# Mutating an antibody Fv against the RNA-binding protein KhpA

The target is KhpA from an unclassified Armatimonadota bacterium, possibly a single domain of it: MSLNPLVETLFRLAAQDEDAVSVSDKNDRGTMVYTVNVAPGDVGRVIGKDGRVVQCIRNVVSAVGAKGGSRTVVKVAARD

The starting binder is an antibody Fv: VH: QVQLQQSGPELVRPGASVKMSCKASGYTFTYYFIHWVKQRPGQALEWIGMIYPEVGYTTLNQKFRGKATLNVDKSSNTAYMQLSSLTSEDSAVYYCARLQSYPSYWGQGTTLTVSS VL: DIQMTQSPASLSASVGETVTITCRASENIGDDLTWYQQKQGKSPQLLVYNADNLAEGVPSRFSGSGSGTQFSLKINSLQPEDFGGYFCQHSGLDSSTFGGGTKLEVK

Co-folded model of the target and the binder:
């Protein structure tokens, strides 16, 4: 099962403009890759100080993915 | 092991531009900010700015807006800083660093000399 | 932007003495304060993170303390290798600031 709803929820919670959050996913040779777009004004917010926010999100998604037997990658896409 | 390897010393004329590099190894390059720091001989460290390589998210010390430009090449795990309109005030050692508190990693520094 | 005021700018001491260096932040930064040592001609080396956590491999004669706006680095029983530069740092969400530094010199 895709973790898209989990990834979307975590980034919506971190972002100020929740409606601008979008997540796409794909299977790349056995690794589930989630690509996240956020409003430009939220990029710094979802990264967080010293990258702490995005790293915490990655850790949660990785733990859930590993429980389900898959490797995961979470990417924040560059927009604008 | 985590390593930040900086490009060699530069000797340039006033008014020119210079681009120096910082090649990262031993960790996931896109997951951590790369900071740039200036230090003139015998003086304090001065923060220039930082870049988050995954998306190119960049912040600069206001003093260096228009002076410094930060970029990365994700495919080569390399961060770059360009300094423009060089003057003698730009003569310094420039460090790149990964300044997560635990641990921190610093490059060896790039010496820039701006001389007529 | 947050200002970091480090003092003293220079300090003379003898081997065996205990010294204290301070940093003051212009606003409350919690425990988000880092201390570095820098030997002449070398890159900085981490000493203390989060105000009072000693980095791995740092001798126990070093200690950090403080929170909010006032922070200290204490070096008990100075050794010859402790002379050099010291500075503090704070990083915010979109900026970073270094203290002005302290030169610790042998008397």
């Amino acid at each position: 099962m895709s973790l898209n709803p989990l990834v979307e929820t975590l980034f919506r919670l971190a972002a100020q403009d929740e409606d601008a959050v979008s997540v796409s996913d794909k299977n790349d040779r056995g690794t589930m890759v989630y690509t996240v777009n956020v409003a430009p004004g939220d990029v710094g917010r979802v990264i967080g100080k010293d990258g702490r926010v995005v790293q915490c999100i990655r850790n949660v998604v990785s733990a859930v993915g590993a429980k389900g037997g898959s490797r995961t990658v979470v990417k924040v896409a560059a927009r604008d | 092991q985590v390593q930040l390897q900086q490009s060699g010393p530069e000797l340039v004329r006033p008014g020119a531009s210079v681009k120096m590099s910082c090649k990262a190894s031993g960790y996931t390059f896109t997951y951590y900010f790369i900071h740039w720091v200036k230090q003139r001989p015998g003086q304090a460290l001065e923060w220039i700015g930082m870049i988050y390589p995954e998306v190119g998210y960049t912040t600069l010390n206001q003093k260096f807006r228009g002076k410094a430009t930060l970029n990365v090449d994700k495919s080569s795990n390399t961060a770059y800083m360009q300094l423009s309109s060089l003057t003698s005030e730009d003569s310094a050692v420039y460090y790149c660093a990964r300044l997560q508190s635990y641990p921190s990693y610093w490059g060896q520094g790039t010496t820039l000399t701006v001389s007529s | 932007d947050i200002q970091m005021t480090q003092s003293p700018a220079s300090l003379s001491a003898s081997v065996g003495e205990t010294v204290t260096i301070t940093c003051r932040a212009s606003e409350n930064i919690g425990d988000d304060l880092t201390w570095y040592q820098q030997k002449q001609g070398k890159s900085p080396q981490l000493l203390v993170y989060n105000a009072d956590n000693l980095a791995e491999g740092v001798p126990s004669r070093f200690s950090g303390s403080g929170s909010g706006t006032q922070f200290s680095l204490k070096i008990n029983s100075l050794q010859p290798e402790d002379f050099g530069g010291y500075f503090c740092q704070h990083s915010g969400l979109d900026s970073s600031t270094f203290g002005g530094g302290t030169k610790l010199e042998v008397k």

Residues are numbered sequentially along each chain, without an antibody numbering scheme. All structures and binding effects described here come from computational prediction, and none has been measured at the bench.

The site on the target includes helical residues such as V43, G44, I47, R52 and R58, a loop from G48 to G51, and a strand from V74 to V76 that leads into another loop. In the starting model, heavy-chain F33, Y52 and Y57 gather around target I47. Heavy-chain E54 forms a salt bridge with target R58, while heavy-chain V55 rests on target V76 and A78. Heavy-chain Q100 meets target D50, and light-chain D32 pairs with target K49.

## 1. Heavy-chain V55H and light-chain L93T

This double mutant is predicted to destabilize the complex severely. Originally, V55 in CDR-H2 lies against target V76 and A78, and L93 in CDR-L3 covers target G48 and K49. The mutant cannot be placed with confidence, so its contacts are unknown. Both mutations replace hydrocarbon with something more polar, and either could be responsible. The starting design remains the running best.

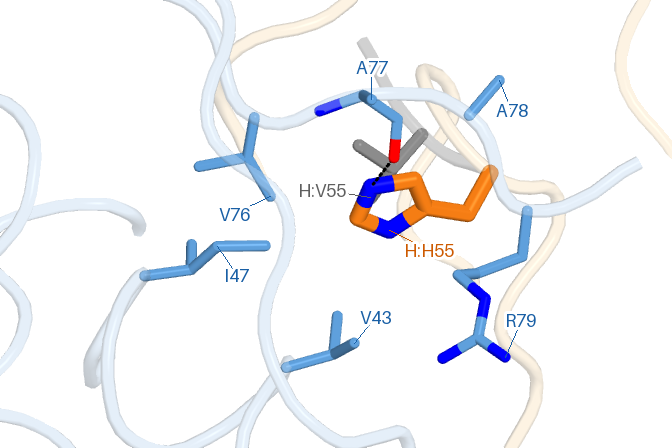
Heavy-chain V55H near target V76, A77 and A78, with the old side chain in gray, the new one in orange and target residues in blue. Only one of the repeated predictions is pictured each time, with dashes for its possible hydrogen bonds; the text goes by what most predictions agree on, which may be fewer bonds.

## 2. Heavy-chain F33Y

F33Y gives a predicted gain. The phenylalanine in CDR-H1 packs against target I47 and D50, whereas the tyrosine keeps only I47. A hydroxyl may suit the polar edge of this patch while the ring preserves the hydrophobic contact, but no new hydrogen bond appears to account for the gain. This mutant becomes the running best.

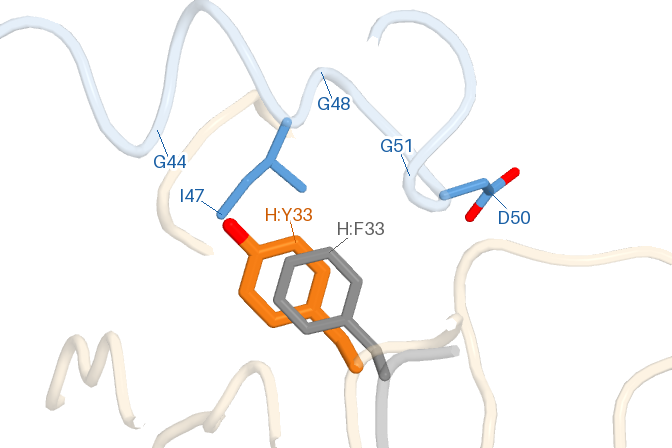
Heavy-chain F33Y beside target I47, G48 and D50.

## 3. Heavy-chain Y52W and light-chain S91R

Predicted binding is weaker with this pair. Y52 in CDR-H2 sits on target I47, but the tryptophan meets target G44 and R45 in a different binding pose. S91 in CDR-L3 grazes target K49, and the arginine finds no lasting partner. A larger ring may fit poorly, or the added positive charge may be unwelcome near a lysine; the two effects cannot be separated. Neither mutation is kept.

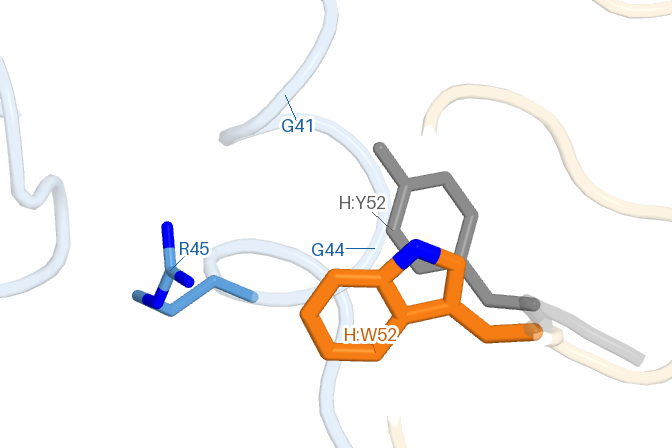
Heavy-chain Y52W with target G41, G44 and R45, the old binder superimposed on the new pose.

## 4. Light-chain D94Q

D94Q brings a large predicted loss. The aspartate in CDR-L3 only brushes target G44, yet with glutamine no reliable binding arrangement emerges. So faint a contact does not explain the result. The negative charge may complement this basic site, or the aspartate may help shape its own loop. D94 stays.

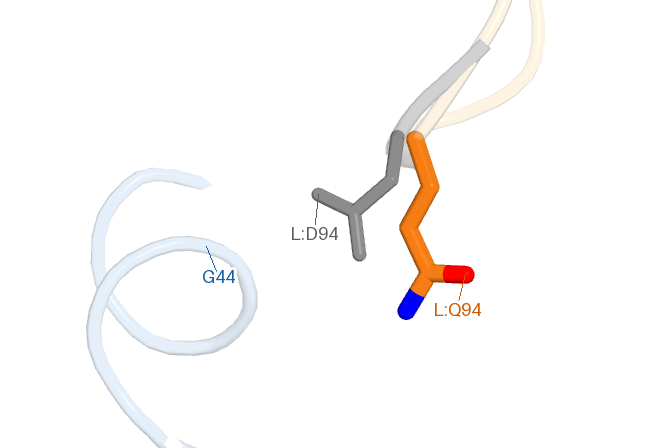
Light-chain D94Q near target G44, the mutant overlaid on the earlier pose.

## 5. Heavy-chain S101T

This mutant underperforms in silico by a wide margin. S101 in CDR-H3 makes a backbone hydrogen bond with target D50, while the threonine hydrogen-bonds to target R52 instead. Threonine keeps the hydroxyl but adds a branching methyl, which may shift the loop. With these neighbors, trading the D50 contact appears costly, and the running best is unchanged.

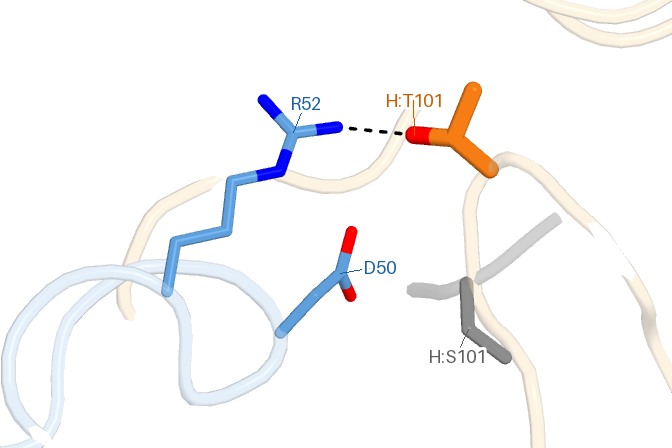
Heavy-chain S101T with target D50 and R52.

## 6. Heavy-chain Y57F

Y57F is predicted to destabilize the complex greatly. The tyrosine in CDR-H2 lies across target V43, G44 and I47, and the phenylalanine mutant has no dependable pose. Only the hydroxyl is removed, so it seems to matter, although the packing contacts do not reveal why. Y57 is retained.

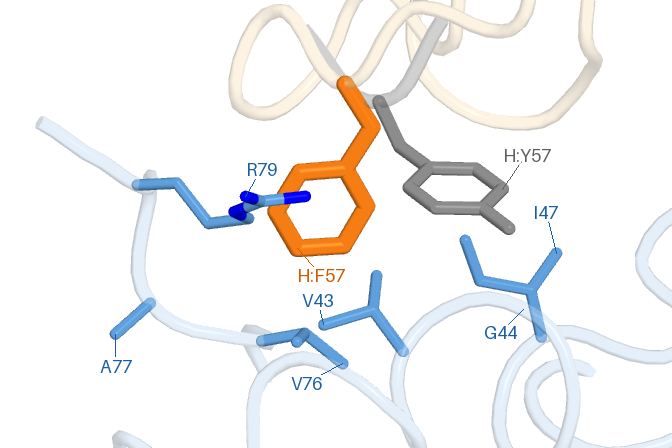
Heavy-chain Y57F near target V43, G44 and I47, the mutant overlaid on the earlier pose.

## 7. Heavy-chain Y102G

Predicted binding is essentially unchanged by Y102G. Neither residue at this CDR-H3 position makes persistent contact with the target, which probably explains why a whole ring can go at little cost. The mutation is not carried forward.

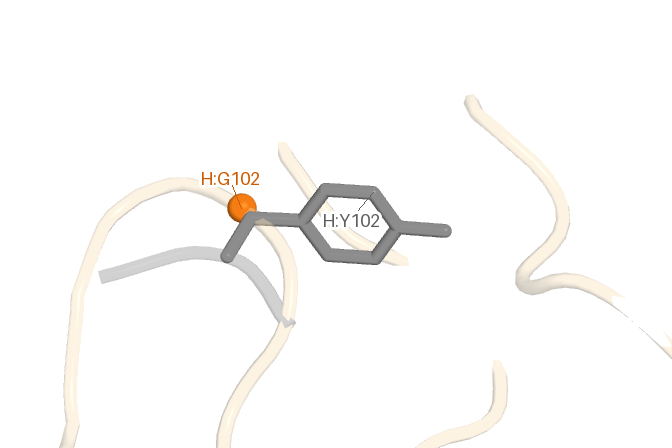
Heavy-chain Y102G, with no target residue close enough to draw.

## 8. Heavy-chain V55M and S101N

Together these mutations cause a large predicted loss. The running best has V55 against target V76 and A78, and a backbone hydrogen bond between S101 and target D50. The mutant yields no trustworthy model of the complex. Methionine is hydrophobic but longer than valine, and asparagine is bulkier than serine, so either might disturb the fit. Both are dropped.

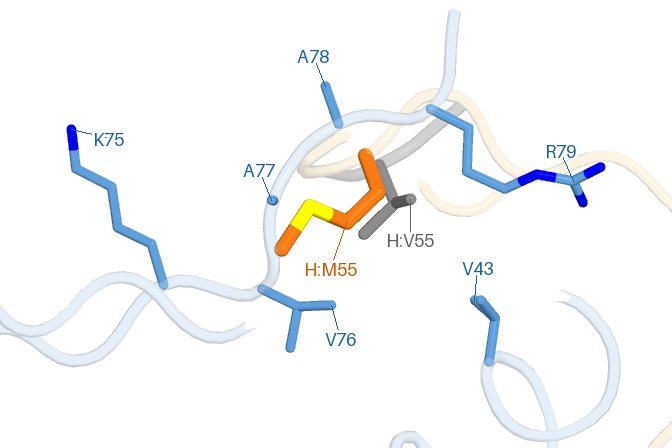
Heavy-chain V55M near target V76 and A78, the mutant overlaid on the earlier pose.

## 9. Light-chain G92S

G92S underperforms in silico. Glycine and serine both make only glancing contact with target K49, so the contacts offer no explanation. Glycine allows backbone conformations that other residues resist, and CDR-L3 may need that freedom. G92 stays.

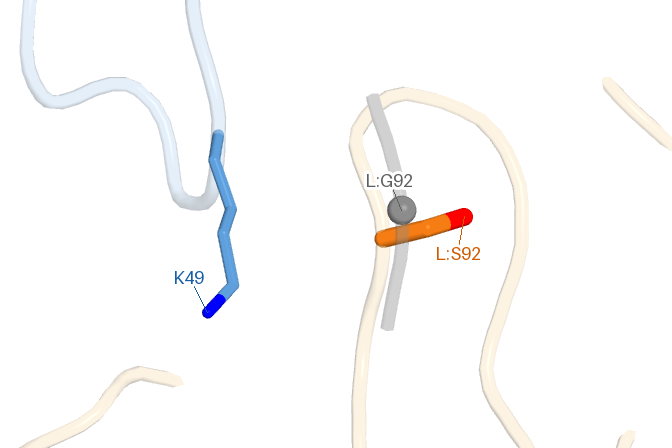
Light-chain G92S beside target K49.

## 10. Heavy-chain Y32H and S101T

This combination is predicted to stabilize the complex. Y32 in CDR-H1 only skims target D50 and Q55, whereas the histidine packs against D50 and hydrogen-bonds to it. At position 101, the backbone hydrogen bond to D50 gives way to threonine packing on that residue. Heavy-chain Y52 also gains contact with target G51, and heavy-chain Q100 hydrogen-bonds to the backbone of D50.

S101T alone gave a large predicted loss on this same background, so the histidine changes the outcome, plausibly by offering the target aspartate a well-placed hydrogen-bond donor. Y32H is not tested alone, leaving open whether the threonine now helps or is merely tolerated. Both mutations join F33Y in the running best.

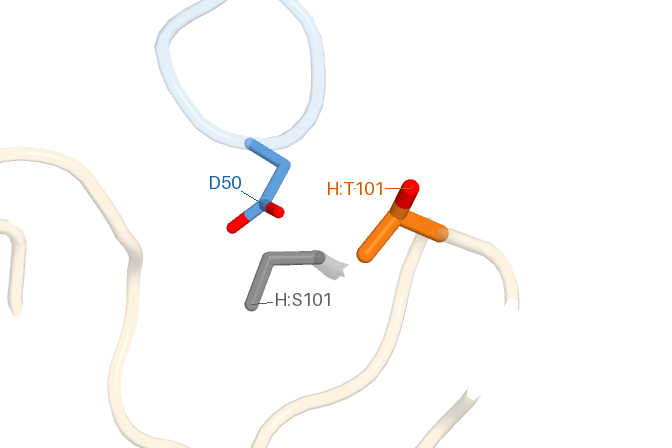
Heavy-chain S101T beside target D50.

## 11. Heavy-chain V55Y

Predicted binding is far weaker with V55Y. Valine fits against target V76 and A78, while the tyrosine mutant gives no convincing pose. This time position 55 changes alone, which suggests that there is too little room for a ring beside the target strand. Valine is kept.

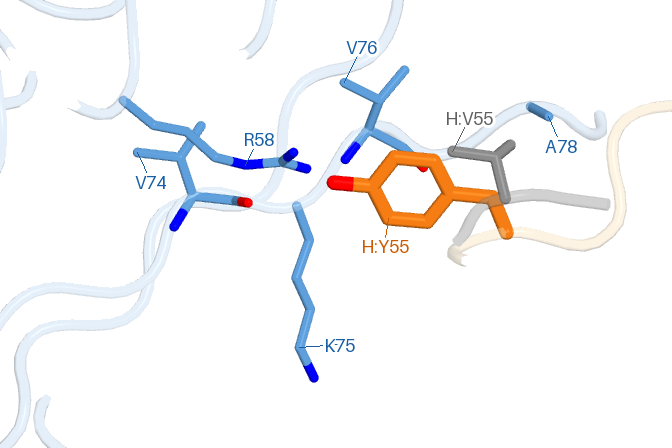
Heavy-chain V55Y near target K75, V76 and A78, the mutant overlaid on the earlier pose.

## 12. Heavy-chain Y52E

Y52E leads to a large predicted loss. The tyrosine covers target I47 and G51, and with glutamate the model cannot settle on a binding mode. Replacing the ring with a carboxylate probably sacrifices nonpolar packing and brings like charge near target D50. The running best keeps Y52.

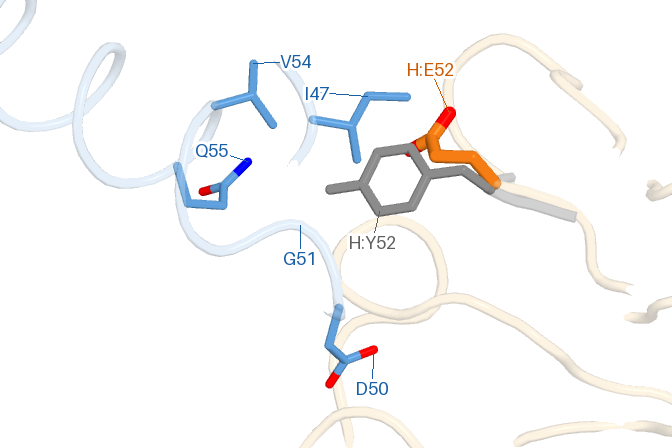
Heavy-chain Y52E near target I47, D50 and G51, the mutant overlaid on the earlier pose.

## 13. Heavy-chain V55F

V55F badly underperforms in silico. Where valine contacts target V76 and A78, phenylalanine lands on target R45 with the Fv in another pose. Hydrophobicity alone does not seem to be enough. Every replacement tried here is larger than valine, so crowding is a consistent explanation, though only tyrosine and phenylalanine are tested singly. The mutation is discarded.

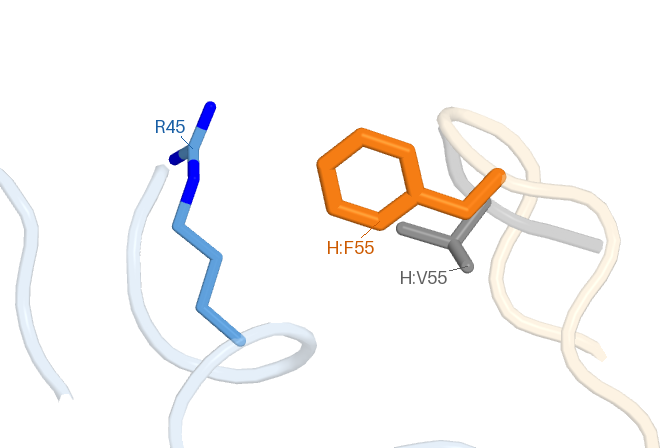
Heavy-chain V55F with target R45, the old binder superimposed on the new pose.

## 14. Heavy-chain L99S

L99S is predicted to destabilize the complex markedly. The leucine in CDR-H3 makes only marginal contact with target D50, yet the serine mutant has no well-defined pose. That contact hardly explains the loss; the leucine may instead support the loop from within the antibody. L99 remains.

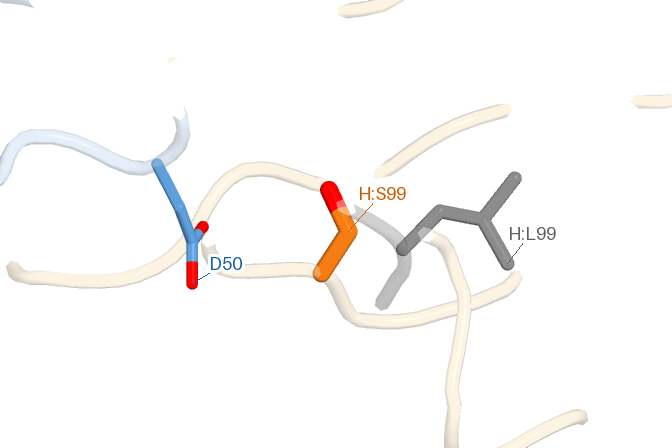
Heavy-chain L99S near target D50, the mutant overlaid on the earlier pose.

## 15. Heavy-chain E54Q

Predicted binding is much weaker with E54Q. The glutamate in CDR-H2 forms a salt bridge with target R58, and the glutamine mutant cannot be positioned reliably. Because glutamine has nearly the same shape but no charge, the ion pair is probably an anchor of the interface. E54 is retained.

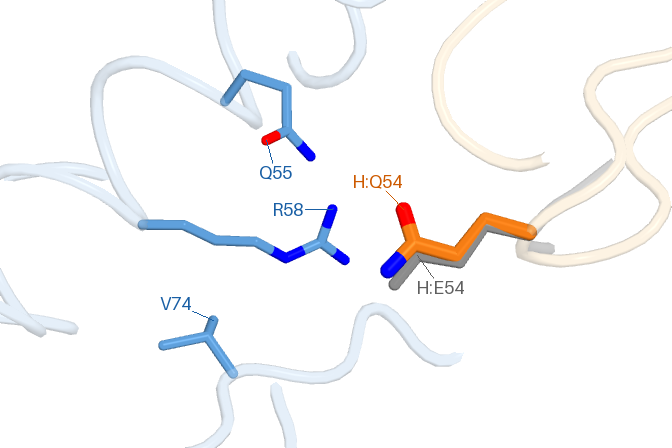
Heavy-chain E54Q near target Q55, R58 and V74, the mutant overlaid on the earlier pose.

## 16. Light-chain A55F

A55F outperforms the running best in silico. Neither alanine nor phenylalanine at this CDR-L2 position holds a contact with the target, and heavy-chain T101 loses its packing on target D50. The contacts therefore do not explain the gain, which might come indirectly from altered packing within the Fv. The mutation is carried forward.

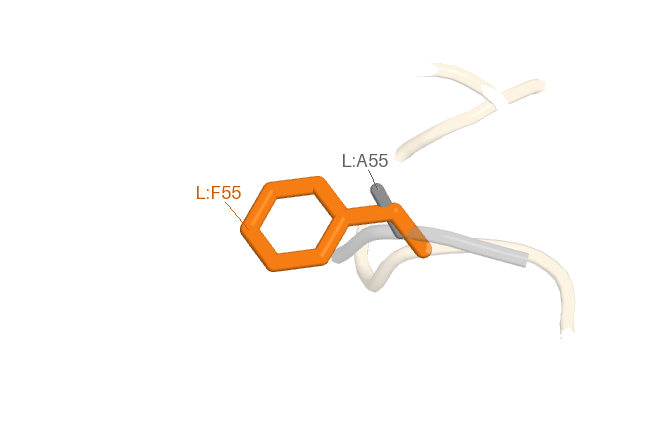
Light-chain A55F, the old binder superimposed on the new pose, with no target residue close enough to draw.

## What KhpA wants from a binder

The best design overall carries heavy-chain Y32H, F33Y and S101T with light-chain A55F: VH: QVQLQQSGPELVRPGASVKMSCKASGYTFTYHYIHWVKQRPGQALEWIGMIYPEVGYTTLNQKFRGKATLNVDKSSNTAYMQLSSLTSEDSAVYYCARLQTYPSYWGQGTTLTVSS VL: DIQMTQSPASLSASVGETVTITCRASENIGDDLTWYQQKQGKSPQLLVYNADNLFEGVPSRFSGSGSGTQFSLKINSLQPEDFGGYFCQHSGLDSSTFGGGTKLEVK

Its predicted binding is far stronger than that of the starting design, although the modelled interface is only moderately confident.

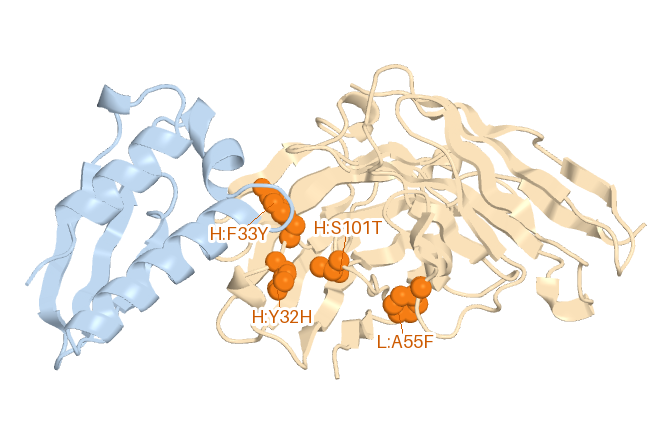
The whole final complex, with the target in pale blue, the binder in pale orange and the side chains that differ from the start as orange spheres.

The predictions favor tyrosines at heavy-chain positions 33, 52 and 57 around target I47, and a compact valine at heavy-chain 55 against target V76. They favor a negative charge at heavy-chain 54 facing target R58, on which heavy-chain Y31 also packs. Target D50 is met by the hydrogen-bonding heavy-chain H32, a residue tested only alongside T101. Light-chain D32 and S91 hold target K49 through a salt bridge and a backbone hydrogen bond, while light-chain L93 covers target G44, R45 and G48.

The models argue against enlarging heavy-chain V55, neutralizing heavy-chain E54, putting an acid at heavy-chain 52, removing the hydroxyl of heavy-chain Y57, or introducing heavy-chain T101 without H32. They also favor keeping heavy-chain L99 and light-chain G92 and D94, whose replacement is predicted to weaken binding even though they make little contact with the target.